# Reshaping a nanobody against a T9SS sorting domain

The surface covered by this nanobody was a set of beta strands and an adjoining loop on its target, a T9SS type A sorting domain-containing protein from Aerophobetes bacterium.

Target sequence: MRADLKVGLPAVAPALESLIVYPNPFKAAAGHSYITFEALTKEVTIRIFTLSGELVRKVELPFQYSWNWDLKNEQGEDVARGIYLYLVTNEAGEMRRGKIAVL

Starting nanobody: EVQLVESGGGVVQPGGSLRLSCVASRILFRLSPMAWYRQTPGNQRDWLATIFDDGEQFYADSVKGRFTVSRDNAKNTVYLQMNSLRPEDTALYYCRDLLDDYWGQGTLVTVSS

Predicted structure:
């Protein structure tokens, strides 16, 4: 469209149905450094949990097309290998959820 | 606002079975992942099982093979089928909505001879 007329980051997605989360599985041995949440809308909250329901990470992103999770918890510590649940919500009332394998 | 109500607890002999229910009333959870926990006095709540909106299930090793989590999304209900119950399963059992971080008030299970 006319995005080439403005310098900077791409506009946010119009809705969360295009959300993608990669790589999955995450493999440090394959050189992966981040898990990317891409095609975010405005005013997004991302929550990451262990399967046991412990909150690992929460971020609020007012206007950002993507966000990279560095595989650290709220205390800045590397997370353990395992399955993690993510929940992505926005102020428009949309929600997407999924699983991530960390190897 | 979500309110979770557990039921189905009671007194049972070792080797017996119980089926717990967790009914969510007035829910806006969009098929939130749901989990079961239990707690004995003086201890943290122990995670038992999680069930996703699509029915995928995960279990703690301590209950794998004996407990089964399931859900009926049309009824906003999650179940915990507990078989081959042992005295160490005596606890207060809770369900939890992971999206909104709500807990029920719990239902007591007592396994005694």

Residues are numbered sequentially along each chain, without an antibody numbering scheme. All structures and binding effects here were computed, and none was tested experimentally.

The target's strands offered hydrophobic Leu85, Leu87 and Met95 alongside positively charged Arg97 and Lys99. The nanobody's binding loops, CDR1 to CDR3, lay over this surface, while its framework residues Tyr37 and Trp47 hydrogen-bonded to the target loop's backbone at Ser52 and Leu51, respectively. Each mutant was built from and compared with the working design, the best one so far.

## 1. Arginine 96 to lysine, leucine 98 to arginine

Both original CDR3 residues rested against target Gly53, and Arg96 also hydrogen-bonded to its backbone. The pair of swaps was predicted to reduce affinity and was dropped. The mutant had no reliable pose, so neither swap could be singled out.

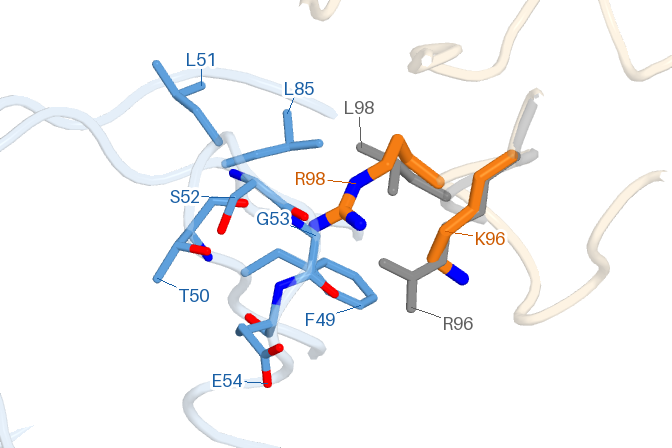
Arginine 96 to lysine and leucine 98 to arginine, overlaid on the earlier pose near target Phe49 and Gly53, with old side chains gray, new ones orange and target residues blue. Each close-up shows one of several predicted models, with close polar atoms joined by dashes; the text goes by what most predictions agree on, which may be fewer bonds.

## 2. Aspartate 53 to glutamate, phenylalanine 58 to valine

In CDR2, Asp53 formed a salt bridge with target Arg97, and Phe58 lay against target Leu51 and Lys99. When these swaps were introduced, modeled binding weakened, and both were discarded. The mutant's placement was uncertain. Glutamate keeps the charge but reaches farther, while valine offers less packing surface; either might have mattered.

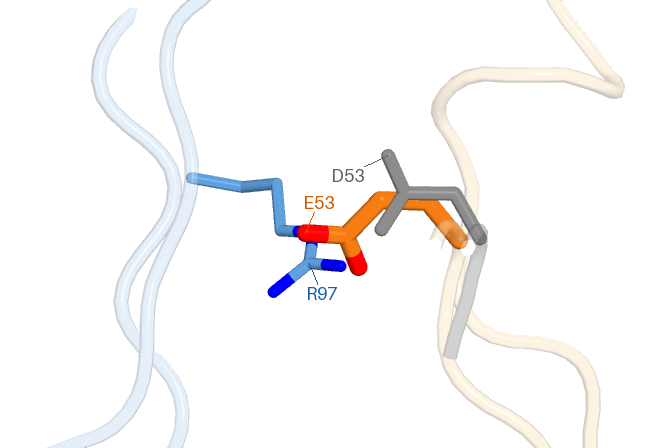
Aspartate 53 to glutamate, superimposed on the earlier pose beside target Arg97.

## 3. Leucine 31 to phenylalanine

Leu31, in CDR1, had no consistent contact with the target. The mutant showed a predicted loss in affinity and was set aside. It could not be positioned with confidence, and the contacts offered no explanation.

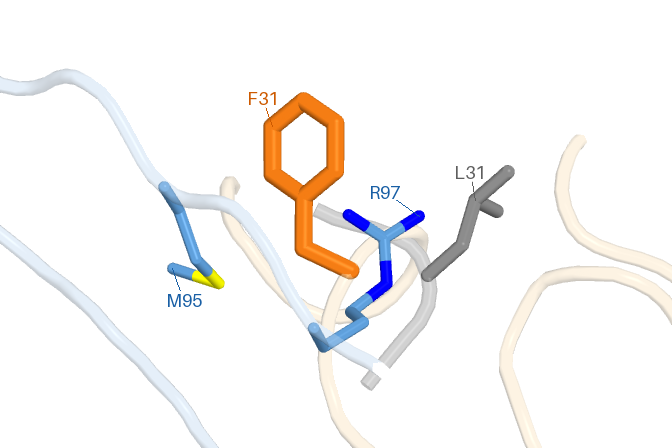
Leucine 31 to phenylalanine, with target Met95 and Arg97.

## 4. Leucine 98 to phenylalanine

The nanobody's Leu98 touched only target Gly53. This swap was predicted to enhance affinity and entered the working design. Phe98 reached target Phe49, Ser52 and Leu85 as well as Gly53. Glycine has no side chain, which probably left room for a flat ring to settle between the loop and the strands.

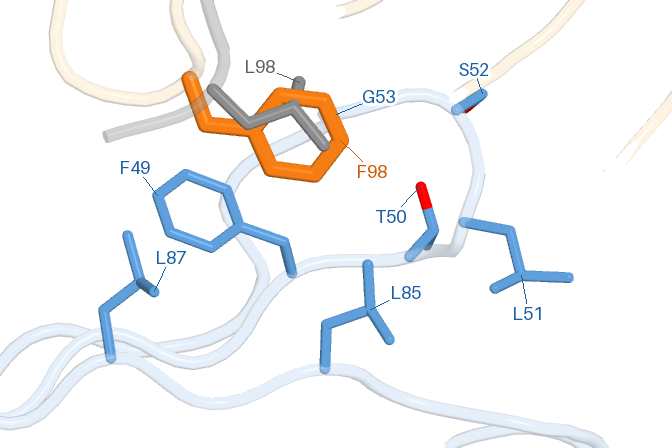
Leucine 98 to phenylalanine among target Phe49, Ser52, Gly53 and Leu85.

## 5. Phenylalanine 52 to leucine

Phe52, in CDR2, leaned on target Leu85 and Arg97. With leucine in its place, modeled binding improved greatly, and the swap was kept. Leu52 touched target Leu85 and Lys99, and the nanobody's Pro33 now reached Leu85 too. A smaller, still hydrophobic side chain may have let the surfaces close more snugly.

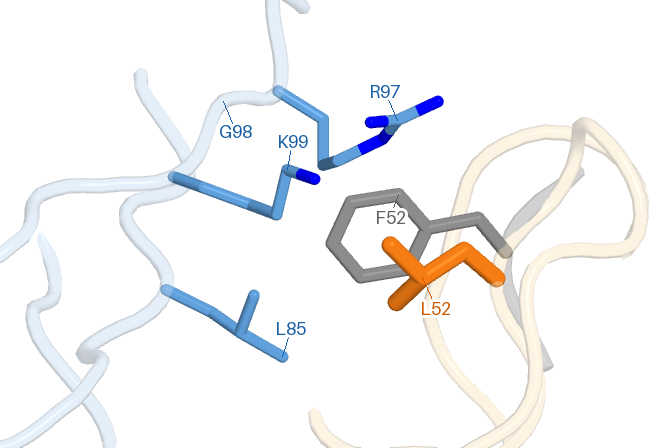
Phenylalanine 52 to leucine near target Leu85, Arg97 and Lys99.

## 6. Phenylalanine 98 to leucine

Phe98 spanned target Phe49, Ser52, Gly53 and Leu85. Reverting it brought a large predicted loss in affinity, so the ring stayed. Leu98 touched only Gly53, while the nanobody's Pro33 lost target Leu85 and its Leu99 lost target Arg47. The ring seemed to help seat other residues too.

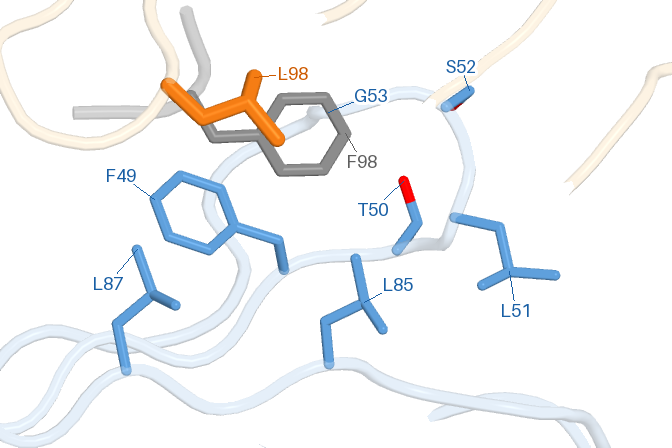
Phenylalanine 98 to leucine beside target Phe49, Gly53 and Leu85.

## 7. Phenylalanine 98 to tryptophan

Phe98 again started out between the target's loop and strands. Tryptophan was predicted to reduce affinity sharply and was rejected. It kept every one of phenylalanine's partners and added target Leu51, so the contacts alone did not explain the result. The larger ring may have fitted awkwardly.

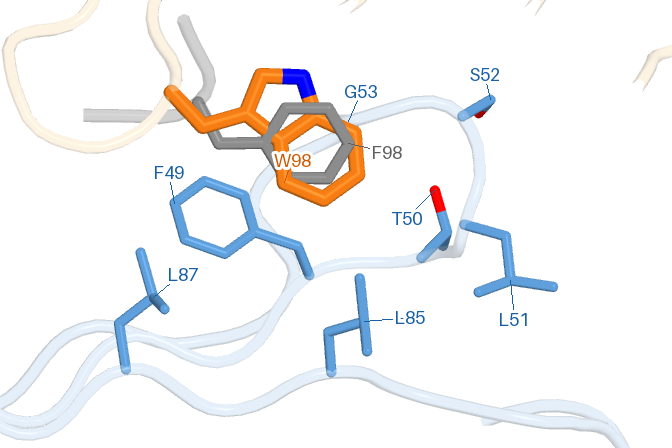
Phenylalanine 98 to tryptophan, with target Phe49, Leu51, Gly53 and Leu85.

## 8. Threonine 50 to tyrosine, aspartate 53 to valine

In CDR2, Thr50 hydrogen-bonded to the backbone of target Leu51, and Asp53 paired with target Arg97. With both replaced, modeled binding was much weaker, and the mutant was abandoned. No dependable pose emerged. Tyrosine may have crowded the loop and valine cannot form a salt bridge, but their effects were inseparable.

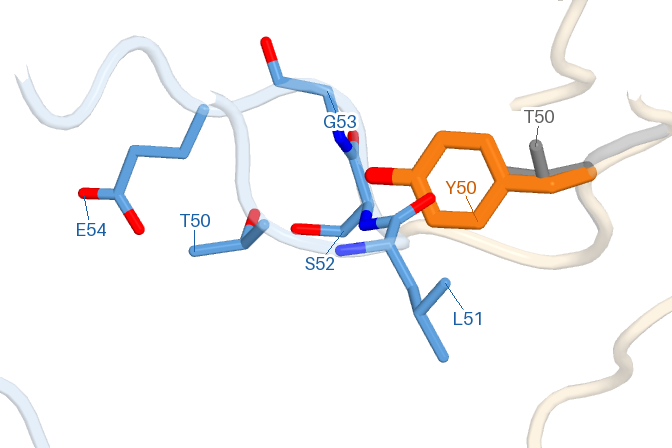
Threonine 50 to tyrosine, laid over the earlier pose along target Leu51, Ser52 and Gly53.

## 9. Phenylalanine 98 to leucine, leucine 99 to serine

Phe98 covered target Phe49 and its surroundings, while its CDR3 neighbor Leu99 touched target Arg47, Leu87 and Met95. The mutant showed a steep predicted drop in affinity and went no further. Its binding position was unresolved. Leucine at 98 had already been costly alone, so serine's share was unknown.

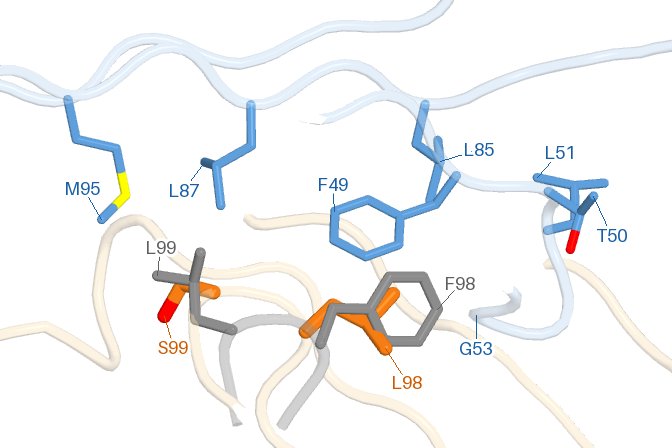
Phenylalanine 98 to leucine and leucine 99 to serine near target Phe49, Leu87 and Met95.

## 10. Glutamate 56 to tryptophan

Glu56, in CDR2, lay against target Lys99 and formed a salt bridge with it. The swap was predicted to lower affinity and was not kept. Trp56 still touched the lysine, but packing apparently could not replace the charge pairing.

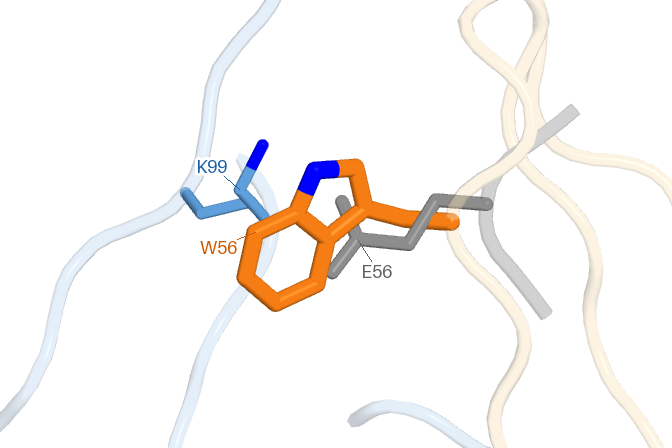
Glutamate 56 to tryptophan beside target Lys99.

## 11. Arginine 96 to proline

The nanobody's Arg96 hydrogen-bonded to the backbone of target Gly53. Introducing proline weakened modeled binding severely, so arginine remained. The mutant had no trustworthy pose. Proline cannot donate a hydrogen bond, and its rigid ring may also have distorted the base of CDR3.

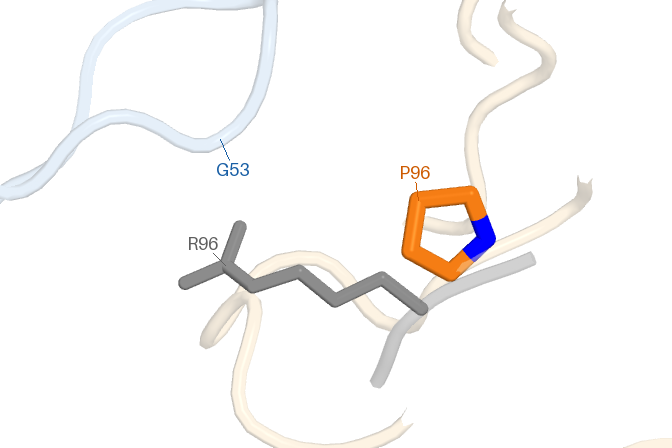
Arginine 96 to proline, with target Gly53.

## 12. Proline 33 to tyrosine

Pro33, in CDR1, sat on target Leu85 and Leu87. The mutant showed essentially no change in predicted affinity, and the working design stood. Tyr33 added packing on target Arg97 and hydrogen bonds to the backbone of target Tyr86 and Gly98, but the nanobody's Phe98 lost target Leu85. Gains and losses may have canceled.

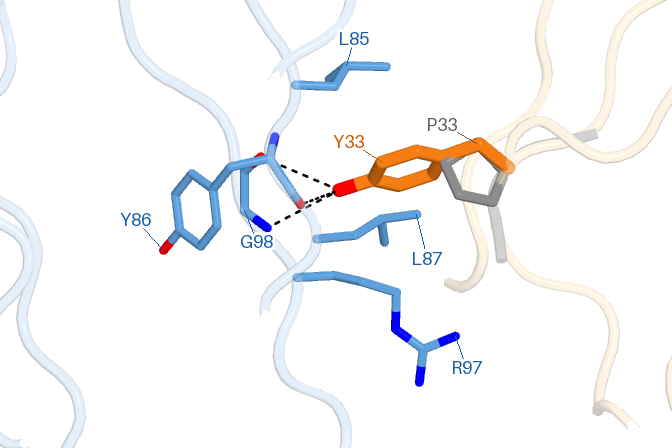
Proline 33 to tyrosine among target Leu85, Tyr86, Leu87, Arg97 and Gly98.

## 13. Leucine 31 to histidine, aspartate 54 to lysine

By now Leu31 touched target Met95, and Asp54 in CDR2 formed a salt bridge with target Arg97. Together the swaps were predicted to reduce affinity, and neither was retained. His31 only grazed Arg97, Lys54 found no lasting partner, and the nanobody's Phe98 lost target Ser52. Lost hydrophobic packing and a reversed charge near the arginine were both plausible causes.

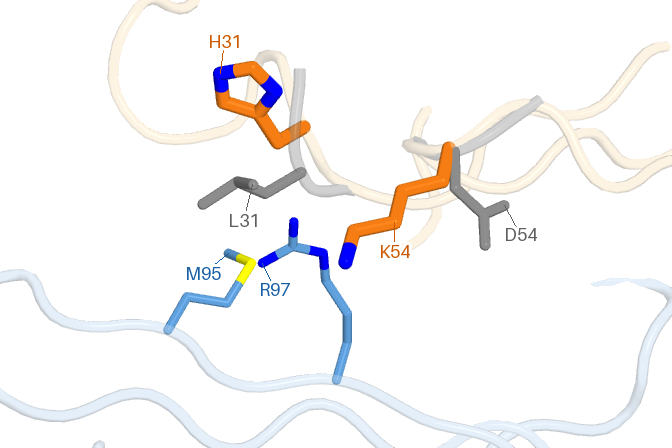
Leucine 31 to histidine and aspartate 54 to lysine near target Met95 and Arg97.

## 14. Phenylalanine 98 to tyrosine

Phe98 contacted target Phe49, Ser52, Gly53 and Leu85. When it gained a hydroxyl, modeled binding weakened greatly, so phenylalanine was retained. Tyr98 lost Ser52 but hydrogen-bonded to the backbone of target Leu51 and Gly53, and the nanobody's Arg96 gained packing on Gly53. Those bonds perhaps failed to repay the cost of fitting a polar group into a tight space.

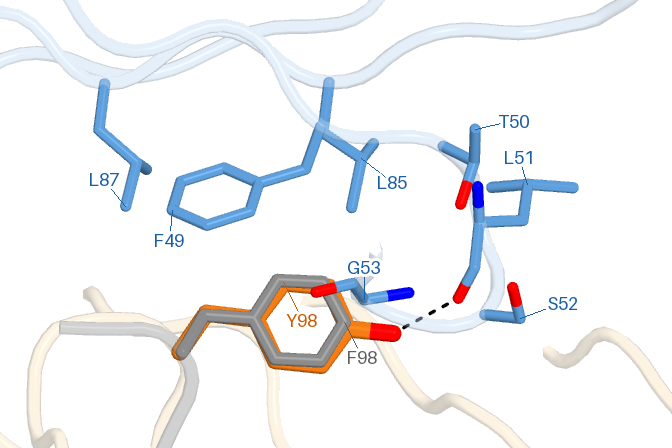
Phenylalanine 98 to tyrosine beside target Phe49, Leu51, Gly53 and Leu85.

## 15. Proline 33 to isoleucine, phenylalanine 58 to tryptophan

Pro33 rested on target Leu85 and Leu87, and Phe58 on target Leu51. The mutant showed a predicted gain in affinity and became the working design. Both positions kept their partners, with Ile33 adding target Arg97 and Trp58 adding target Leu85 and Lys99. The nanobody's Ser32 gained target Met95, although its Phe98 lost target Ser52 and Leu85. Broader hydrophobic coverage probably helped, but neither swap was tried alone.

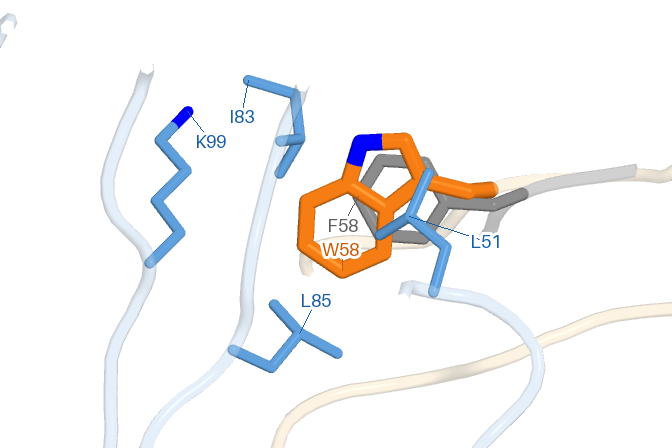
Phenylalanine 58 to tryptophan, with target Leu51, Ile83, Leu85 and Lys99.

## 16. Arginine 30 to threonine, aspartate 53 to tryptophan

Arg30, in CDR1, just brushed target Met95, while Asp53 held its salt bridge to target Arg97. The combination was predicted to lower affinity and was discarded. Thr30 skimmed Arg97, and Trp53 lay against target Arg97 and Gly98 without a charge to pair. The nanobody's Ser32 also lost target Met95, and its Trp58 lost target Leu85. The missing salt bridge was a likely, though unisolated, contributor.

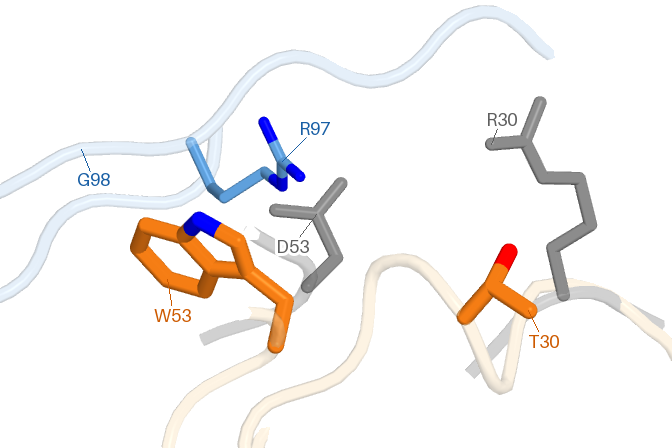
Aspartate 53 to tryptophan and arginine 30 to threonine near target Arg97 and Gly98.

## 17. Phenylalanine 98 to asparagine, leucine 99 to phenylalanine

Phe98 now touched target Phe49 and Gly53, and Leu99 touched target Arg47 and Leu87. With these swaps, modeled binding fell sharply, and both were rejected. Asn98 made only a hydrogen bond to the Gly53 backbone. Phe99 packed against target Leu87 and Thr89 and made a backbone hydrogen bond with Arg47. Given the earlier mutants, losing the ring at 98 was the likelier cause, though Phe99 may have contributed.

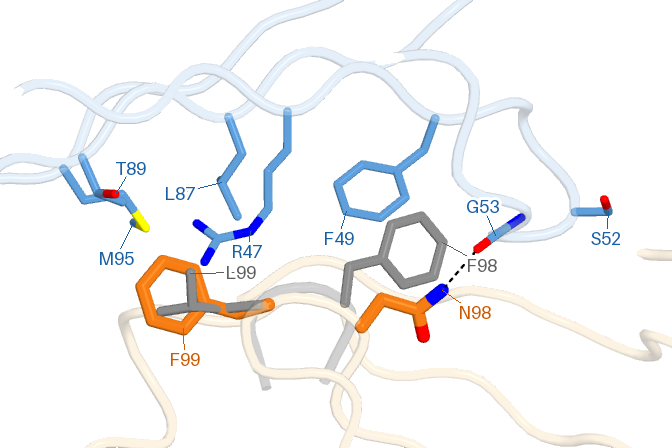
Phenylalanine 98 to asparagine and leucine 99 to phenylalanine among target Arg47, Phe49, Gly53, Leu87 and Thr89.

## 18. Isoleucine 33 to methionine, leucine 52 to asparagine

Ile33 covered target Leu85, Leu87 and Arg97, and Leu52 met target Leu85. The mutant showed a large predicted loss in affinity and was not adopted. Met33 traded Arg97 for target Phe49, and Asn52 made no stable contact. The nanobody's Phe98 regained target Ser52 and Leu85, but its Ser32 lost target Met95 and its Trp58 lost target Lys99. Polar asparagine probably suited the hydrophobic patch poorly, although methionine's effect could not be separated.

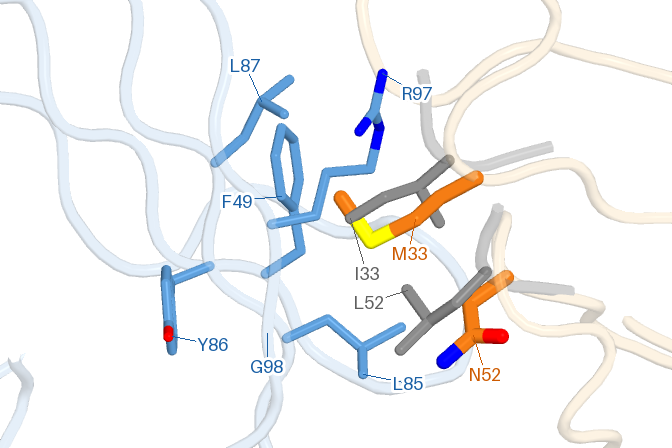
Isoleucine 33 to methionine and leucine 52 to asparagine near target Phe49, Leu85, Leu87 and Arg97.

## The final design

The best design was mutant 15, which differed from the start at Ile33, Leu52, Trp58 and Phe98. Its interface was modeled with confidence, and it was predicted to bind far better than the starting nanobody.

Final nanobody: EVQLVESGGGVVQPGGSLRLSCVASRILFRLSIMAWYRQTPGNQRDWLATILDDGEQWYADSVKGRFTVSRDNAKNTVYLQMNSLRPEDTALYYCRDFLDDYWGQGTLVTVSS

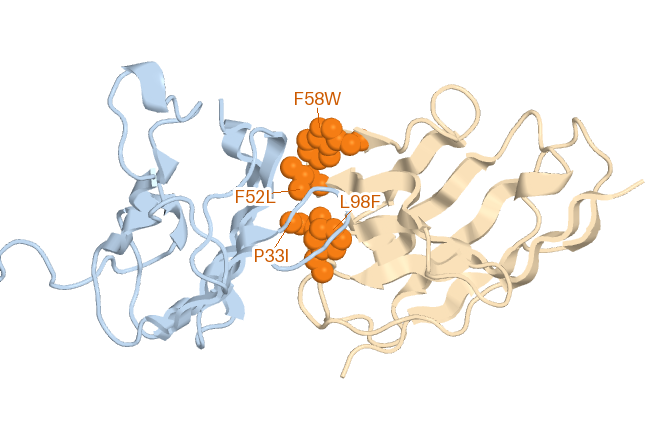
The final complex, with the target pale blue, the nanobody pale orange and side chains that differ from the start as orange spheres.

## What this target wants

The predictions favored closely fitted hydrophobic side chains over target Phe49, Leu51, Leu85 and Leu87. The clearest preferences were phenylalanine at nanobody position 98, where leucine, tryptophan and tyrosine all did much worse, and leucine over phenylalanine at 52. Ile33 and Trp58 were favored as a pair, and Leu99 completed the cover of target Leu87.

Around that core, the models favored acidic residues facing the target's positive charges: Glu56 for Lys99 and, on evidence from paired swaps only, Asp53 and perhaps Asp54 for Arg97. The nanobody's Tyr37, Trp47, Thr50 and Arg96 held the target loop through hydrogen bonds to its backbone, though the first two were never varied.

The predictions argued against removing those acidic charges, putting proline at 96, and placing polar or oversized side chains at 98 or, less certainly, 52. Extra contacts alone did not ensure better predicted binding.